Mutating a minibinder against a Burkholderiales acyl-CoA thioesterase

Target sequence: MKLDLPSDIVRVHHCDIPTRWGDMDAFQHINNAIYFRYMESARIEMLQDLYATQPGAAEAVAPGTGPVVINAFCNFLAQITHPATLRVTHFLGEIGRSSFDTYITMARTDAPDVPLARGGATVVWVHYEAGKAIALPAPLRQALVTLRESGGVPAPAESLA

Starting binder, 63 residues: GPTIEVKVDDEYTVEVETDDPDVTVEVEIIEDGDNVEVEVYIVDPNGNQWMFIFYYYRFLRRR

Here is the predicted structure of the unmutated complex.
Amino acid sequence: MKLDLPSDIVRVHHCDIPTRWGDMDAFQHINNAIYFRYMESARIEMLQDLYATQPGAAEAVAPGTGPVVINAFCNFLAQITHPATLRVTHFLGEIGRSSFDTYITMARTDAPDVPLARGGATVVWVHYEAGKAIALPAPLRQALVTLRESGGVPAPAESLA
Amino acid sequence: GPTIEVKVDDEYTVEVETDDPDVTVEVEIIEDGDNVEVEVYIVDPNGNQWMFIFYYYRFLRRR
Repeated sequence: MKLDLPSDIVRVHHCDIPTRWGDMDAFQHINNAIYFRYMESARIEMLQDLYATQPGAAEAVAPGTGPVVINAFCNFLAQITHPATLRVTHFLGEIGRSSFDTYITMARTDAPDVPLARGGATVVWVHYEAGKAIALPAPLRQALVTLRESGGVPAPAESLA
Repeated sequence: GPTIEVKVDDEYTVEVETDDPDVTVEVEIIEDGDNVEVEVYIVDPNGNQWMFIFYYYRFLRRR
């Protein structure tokens, strides 16, 4: 897994996540493992927002199926101290039959030009009881393909911090 | 920056390929019931830090 983000990714989403005091370790910095929780929260919001644009998409997800992450990575570029509001920006990479690659960048909303982290995760759709990878739900796959074909979404306006 | 590629096999053996031979690599294997996480923490001489996590789910059948 390479640390530089691939050149052929598209911006697809962002969300702003406030830190919590309890996210810090004894040295008063956000614990490195917690960065992955921020990434997870942002990924869930991205999927929910994609489904909101697709009538009937949530109902198309078969019971007992859903996403799992099979690998993730984070490059820690700067320490974070609570309080902060973190903009996690999602990018979409390659879309497979059962999987898609995501990448993120992380910055404070009040200092958006200072990168705090870069990372990514590979999401696979599975049937939990059958123990098998399955095709991405058709509405989800179509939304992801449409985003890649359109070149993604524009960068947001600067924060009002 | 250095290129770093991390691979983990079916026996949780970790291989790190990098153009910087001076990186420090720490590996932790965490078992939680039937699930396994392999965490790989890498630090280079300049203080750059990376973490990679590989998730192995029991319900996904192994070959």

The site on the thioesterase centred on a strand running from V68 to F76. The binder's fifth strand lay alongside it, with Q49, M51, I53 and Y55 making backbone hydrogen bonds to target F76, C74, A72 and I70, respectively. Binder M51 and I53 also met the target's helical F36, while W50 and F52 reached its N-terminus. The binder's C-terminal loop extended over target V126, Y128, G131 and K132.

All structures and binding outcomes here were computed, not measured. Each mutant was made from the baseline, the best binder so far, and compared with it. Its mutations were carried forward only if it became the new baseline.

1. E5→R/L60→F left predicted binding about the same, so the baseline stayed. In the binder's first strand, E5 had only grazed target M1, and arginine found no steady partner. In the C-terminal loop, F60 kept leucine's contacts with target V126, G131 and K132 and added V68 and A133. The ring apparently fitted, but the wider contact brought no net gain.

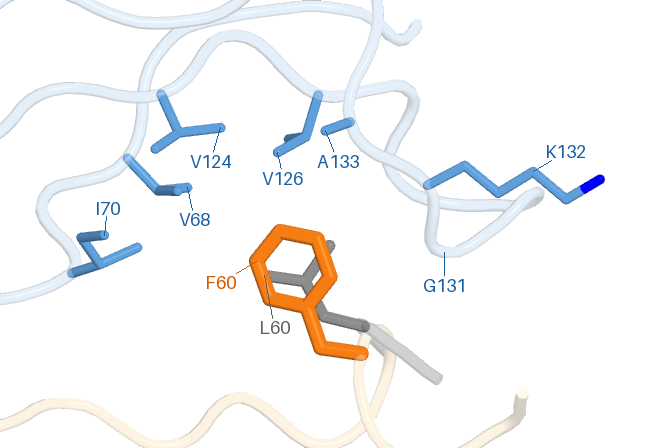
L60→F near target V68, V126, G131, K132 and A133, with the old side chain gray, the new one orange and target residues blue. Each close-up shows one of several predicted models, with close polar atoms joined by dashes; some don't hold up in repeat predictions, and the text doesn't count them.

2. Q49→L/Y55→K made a poorer predicted binder. At the start of the fifth strand, L49 reproduced glutamine's contacts with target N75 and F76. Further along, K55 kept the backbone pairing and packing with target I70 but lost tyrosine's contacts with V69 and N71. A thin, charged chain probably covered that surface less well than a ring.

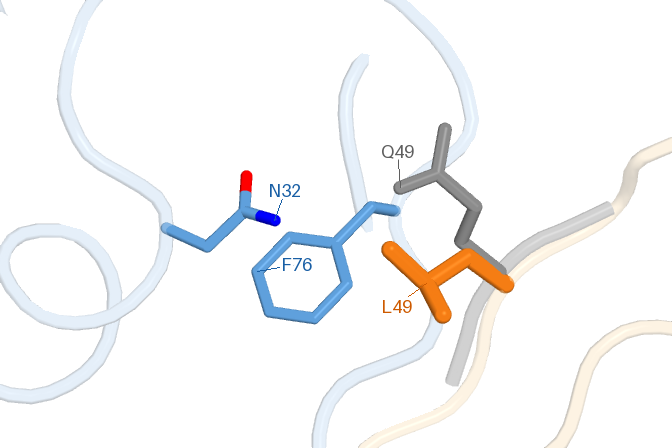
Q49→L beside target N32 and F76.

3. I4→K/R61→H was far less likely to bind, by the model. First-strand I4 had rested against target L3, and loop residue R61 had made a backbone hydrogen bond to target G131; neither replacement held a steady contact. Binder Y57, F59 and L60 also lost packing. New contacts with target M1 evidently did not compensate for loosening at both ends of the site.

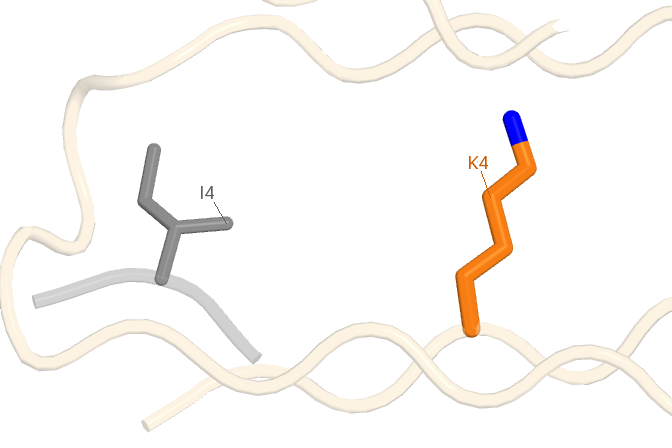
I4→K, with the old binder laid onto the new pose and no target residue near enough to draw.

4. With G1→S/R58→D, predicted binding was stronger, and this mutant became the baseline. Neither the binder's first residue nor loop position 58 touched the target steadily, before or after. The charge reversal may have altered long-range electrostatics or the loop's shape, but the contacts did not explain the gain.

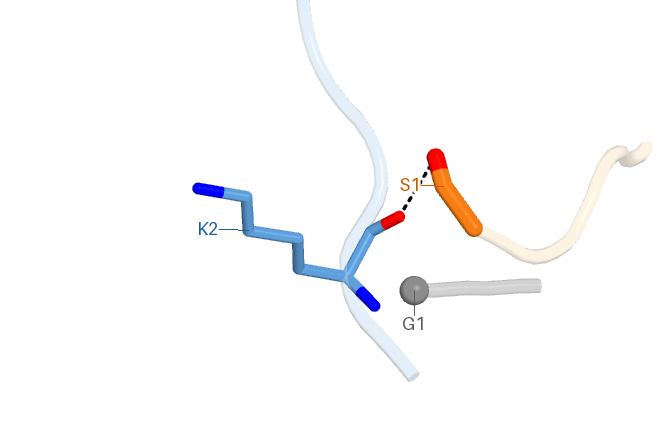
G1→S near target K2, with the old binder laid onto the new pose.

5. P2→F/F59→L made the modelled interaction much weaker. Near the binder's N-terminus, P2 had only brushed target L3, whereas F2 packed and formed backbone hydrogen bonding with target M1. In the C-terminal loop, L59 lost phenylalanine's hold on target V126 and Y128, and binder L60 slipped off target K132. Leucine, though hydrophobic, may have lacked the ring's reach and flat face.

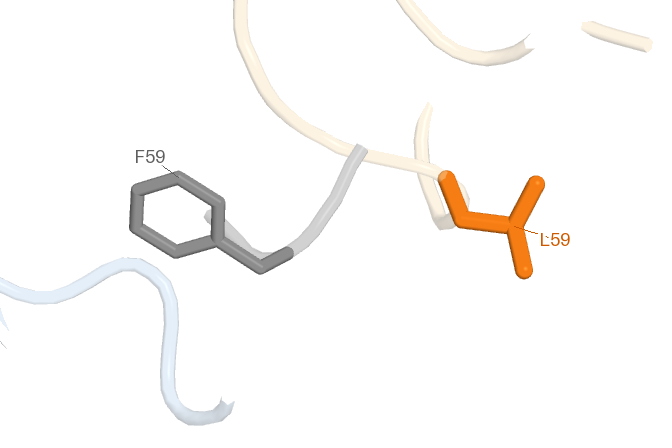
F59→L, with the old binder laid onto the new pose and no target residue within drawing range.

6. P2→V/F59→M was a much poorer predicted binder. V2 settled against target M1, while M59 touched target Y128 and G131 but not V126. A flexible chain seemed a poor substitute for the ring. However, this mutant and the previous one both removed P2, so losing its rigidity could also have mattered.

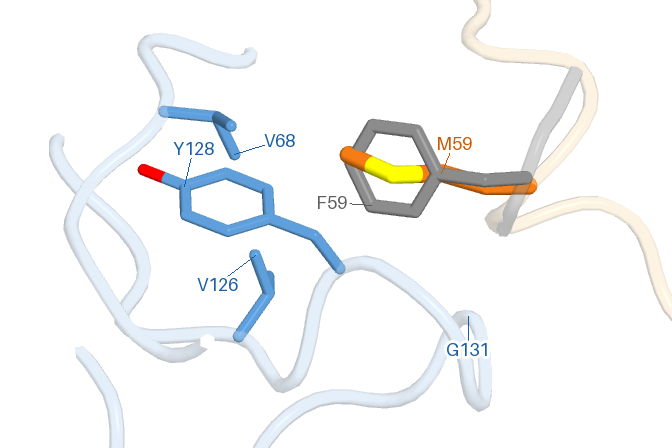
F59→M among target V68, V126, Y128 and G131.

7. For F54→M/R63→H, predicted binding was much stronger, and the baseline moved to this mutant. In the fifth strand, M54 packed against target N71 as phenylalanine had. At the binder's tail, H63 gave up arginine's faint contact with target A130 and G131. The gains appeared elsewhere: binder E5 met target M1, and binder V6 and F52 met target L3. Methionine's flexibility may have let the partners settle together, but neither mutation was tested alone.

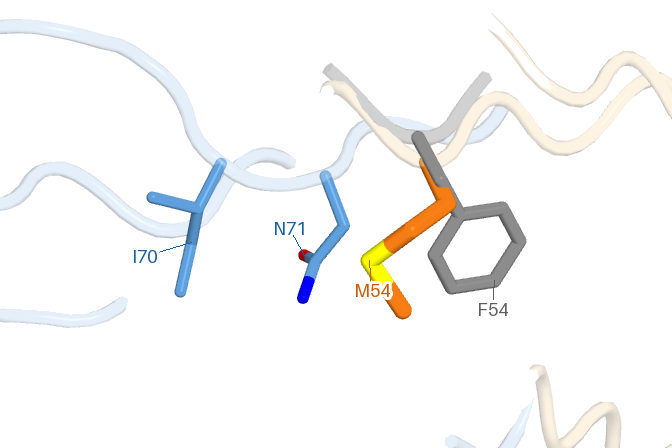
F54→M beside target I70 and N71.

8. V6→L/Q49→P left the binder far less likely to bind, by the model. First-strand V6 had paired backbones with target M1 and packed against L3; leucine only packed against M1. Binder I4 lost its backbone bond to target L3, and E5 lost its packing, as contacts shifted toward the binder's first residues. P49 kept glutamine's contacts, suggesting that the disturbed first strand was to blame, although proline can also strain a strand.

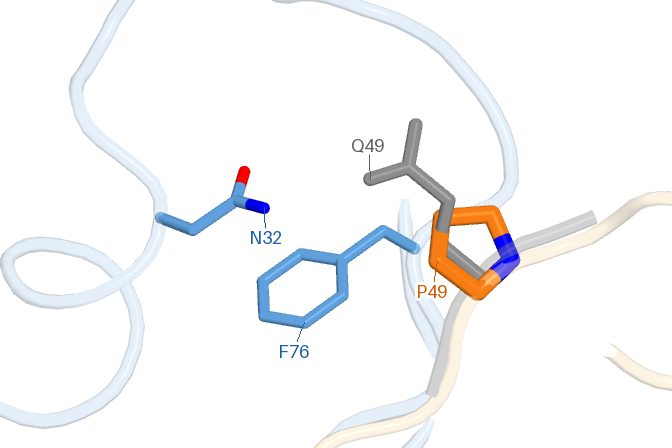
Q49→P next to target N32 and F76.

9. The modelled interaction got weaker with I4→F/F59→W. F4 retained isoleucine's backbone bond and packing with target L3, though neighbouring binder E5 lost target M1. W59 covered target V68, V126 and Y128, as phenylalanine did in this baseline, and added G131. The contacts offered little explanation, but the extra bulk may have fitted less comfortably at either position.

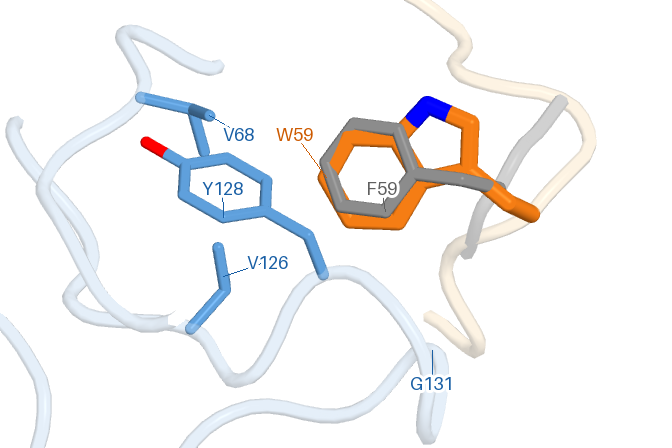
F59→W against target V68, V126, Y128 and G131.

10. E5→M/M51→W gave a far poorer predicted binder. The model could not place it on the target with confidence, so no new contacts could be read. E5 had lain against target M1 and K2, and M51, in the paired strand, against target F36 and F76. Tryptophan may have been too large for the space by those rings, though the mutation at position 5 could have contributed.

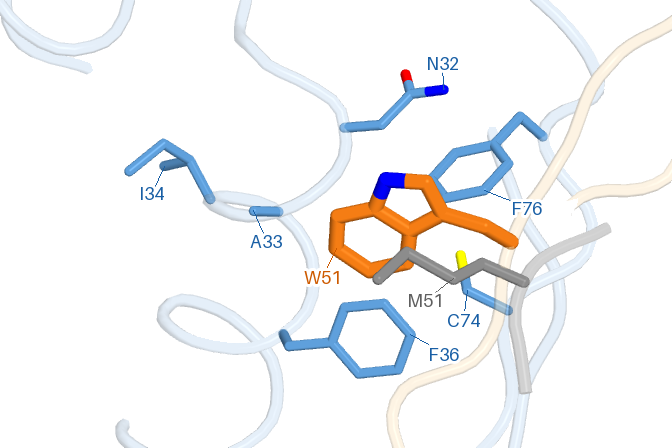
M51→W laid onto the earlier design's pose, near target N32, F36, C74 and F76.

11. W50→F/F59→E weakened predicted binding. In the fifth strand, the smaller F50 kept target N75 but no longer reached L3, and binder Q49 lost its hydrogen bond to N75. E59 touched only target G131, abandoning V68, V126 and Y128. A carboxylate was probably ill suited to that largely hydrophobic patch.

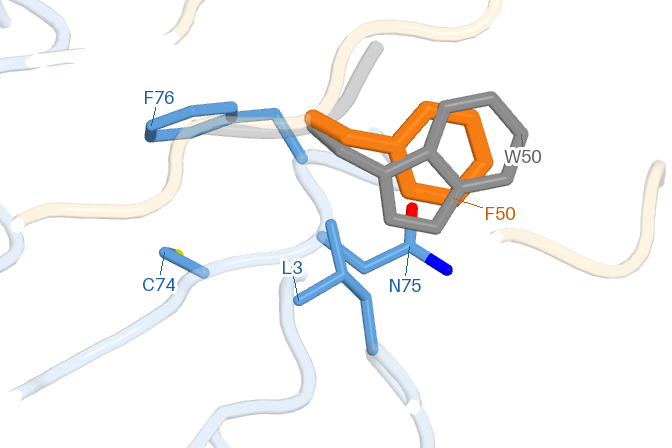
W50→F beside target L3, C74, N75 and F76.

12. W50→F/F52→I was less likely to bind, by the model. This time F50 kept both of tryptophan's partners, target L3 and N75. Also in the fifth strand, I52 held target M1 and L3 but lost N71 and F73, and binder I4 and V6 lost their backbone bonds to the target's N-terminus. F52 had plausibly served as a bridge between that terminus and the target strand, a span too wide for isoleucine.

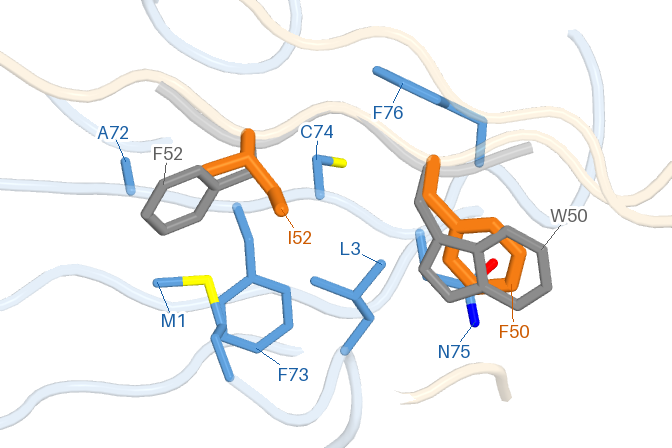
W50→F and F52→I with target M1, L3, F73 and N75.

13. With F52→D/I53→M, the modelled interaction got far weaker. No reliable bound arrangement emerged. F52 had contacted target M1, L3, N71 and F73, while I53 had packed against target F36 and paired with A72. Aspartate would put a charge among mostly nonpolar groups and is a poor strand former, making it the likelier culprit, though methionine was not cleared.

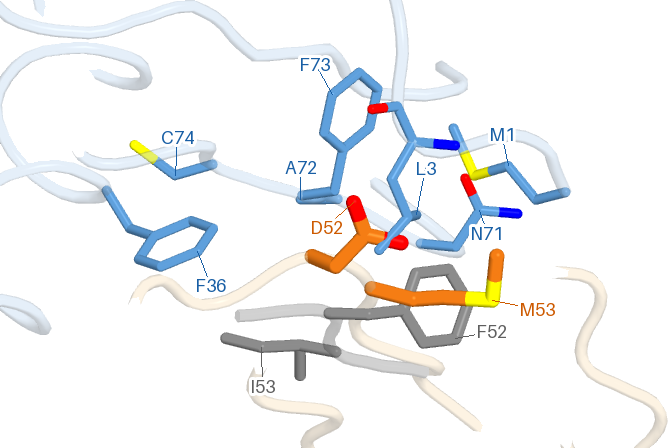
F52→D and I53→M laid onto the earlier design's pose, near target M1, L3, F36, A72 and F73.

14. Q49→T/M51→V was about as good a predicted binder as the baseline, which stayed in place. T49 preserved the contacts with target N75 and F76, and V51 still packed against target F36 and F76 and paired with C74. Both residues are β-branched and favor strands. The hydrogen bonds here used the binder's backbone, which may explain why smaller side chains sufficed.

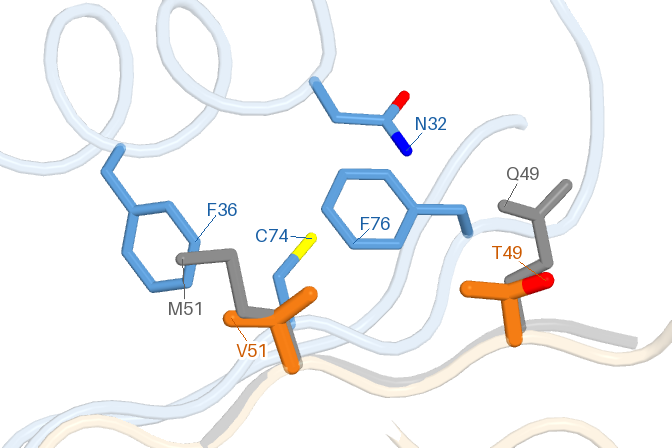
Q49→T and M51→V with target N32, F36, C74 and F76.

15. Predicted binding was weaker for M51→F/L60→Y. F51 kept methionine's contacts, but binder I53 lost target F36, hinting at crowding. Y60 traded target V126, G131 and K132 for A133, and binder F59 left target Y128. Since phenylalanine had been tolerated at position 60 in an earlier baseline, either tyrosine's hydroxyl or the ring at 51 may have been responsible.

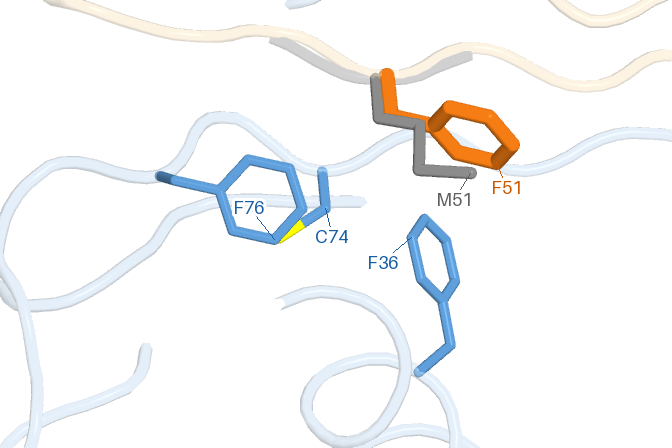
M51→F next to target F36, C74 and F76.

16. E5→M/W50→Q was much less likely to bind, by the model. M5 kept glutamate's contacts with target M1 and K2, though it could not offer lysine an opposite charge. Q50 still touched target N75 and formed hydrogen bonds to it and to the L3 backbone, but lost tryptophan's packing on L3. Binder Q49 also lost its bond to target N75. The new polar contacts apparently could not replace a broad aromatic surface.

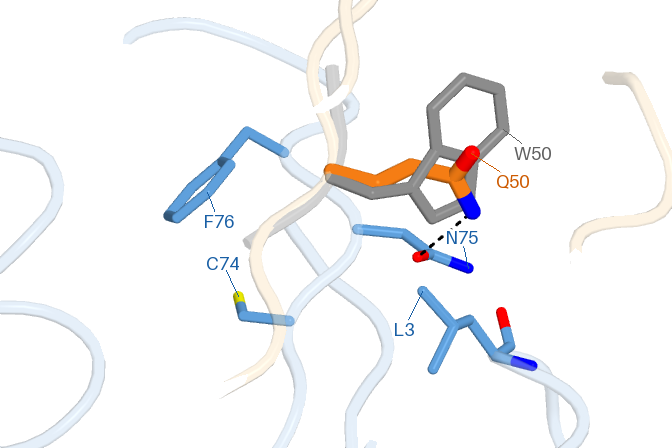
W50→Q near target L3, C74, N75 and F76.

17. F52→K/Y57→A made predicted binding far weaker. K52 kept target N71 and F73 but released M1 and L3, and binder I4 and E5 lost contacts with those same residues. In the loop, A57 lost tyrosine's packing on target V68 and V69 and its hydrogen bond to the V69 backbone. Removing two rings probably loosened two separate anchors.

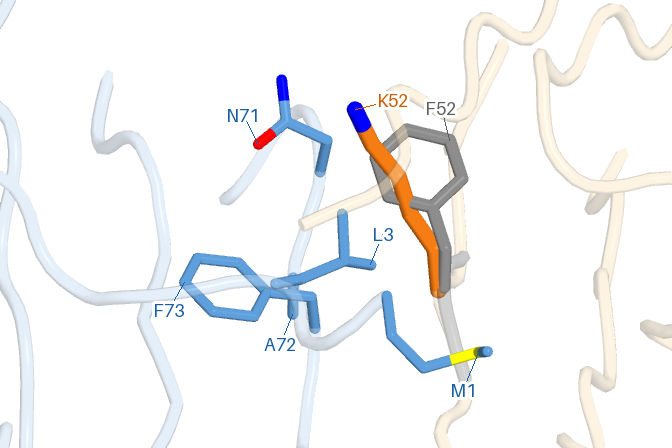
F52→K among target M1, L3, N71, A72 and F73.

18. Y55→H/R61→K produced a poorer predicted binder. Like lysine earlier, H55 kept target I70 but lost V69 and N71, suggesting that this position needed tyrosine's larger ring. Binder Y57 also lost its packing on target V69, and F59 left target Y128. K61 made no steady contact, but R61 had hardly touched target G131 in this baseline.

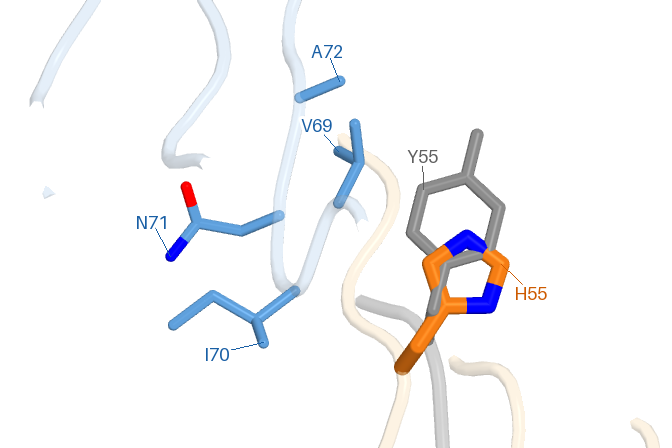
Y55→H along target V69, I70, N71 and A72.

19. The modelled interaction got much weaker with F52→I/I53→W. I52 again lost target N71 and F73. W53 kept its backbone bond to target A72 but lay against V69 and N71 instead of F36, while binder Y55 lost its packing on target V69 and I70. Tryptophan seemed too bulky for isoleucine's place and may have displaced its neighbour.

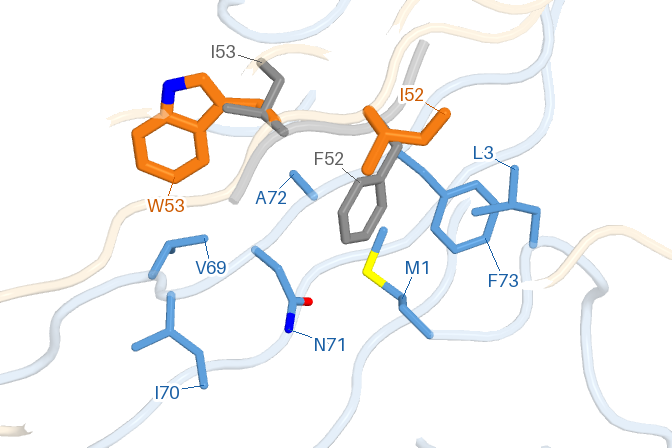
F52→I and I53→W with target M1, L3, V69, N71, A72 and F73.

The best design overall was mutant 7, carrying G1→S/F54→M/R58→D/R63→H. It was a far better predicted binder than the start, with a confidently modelled interface.

Final binder: SPTIEVKVDDEYTVEVETDDPDVTVEVEIIEDGDNVEVEVYIVDPNGNQWMFIMYYYDFLRRH

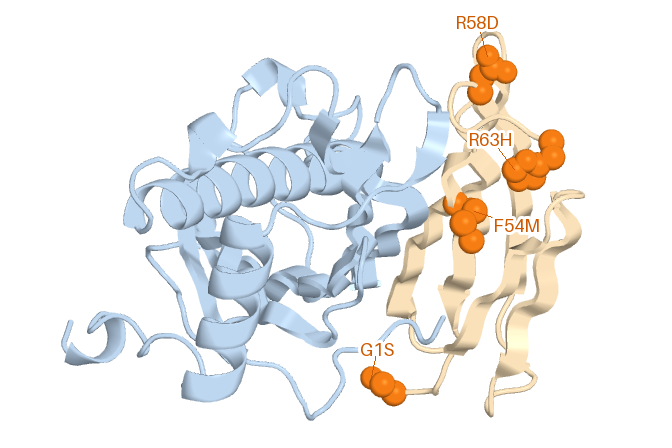
The whole final complex, with the target pale blue, the binder pale orange and side chains that differ from the start as orange spheres.

For this target, the predictions favored a binder strand paired with target I70 to F76 and anchored at both ends. Mutations came in pairs, so the preferences at single positions remain inferences.

Along that strand, the model favored tryptophan at binder position 50 and phenylalanine at 52, covering target M1, L3, F73 and N75 between them. Facing target F36, it preferred moderately sized hydrophobic residues: methionine or valine at 51 and isoleucine at 53. Position 49 tolerated threonine, and the best design had methionine at 54. Tyrosines at 55 and 57 suited the surface around target V68 to N71.

At one end, the predictions favored binder I4, E5 and V6 lying along the target's N-terminus. At the other, they favored binder F59 against target V68, V126 and Y128, with leucine or phenylalanine at 60. They disfavored large rings at 51 and 53, charges at 52, 55 and 59, and smaller replacements for the aromatic anchors, even when the mutant gained contacts elsewhere.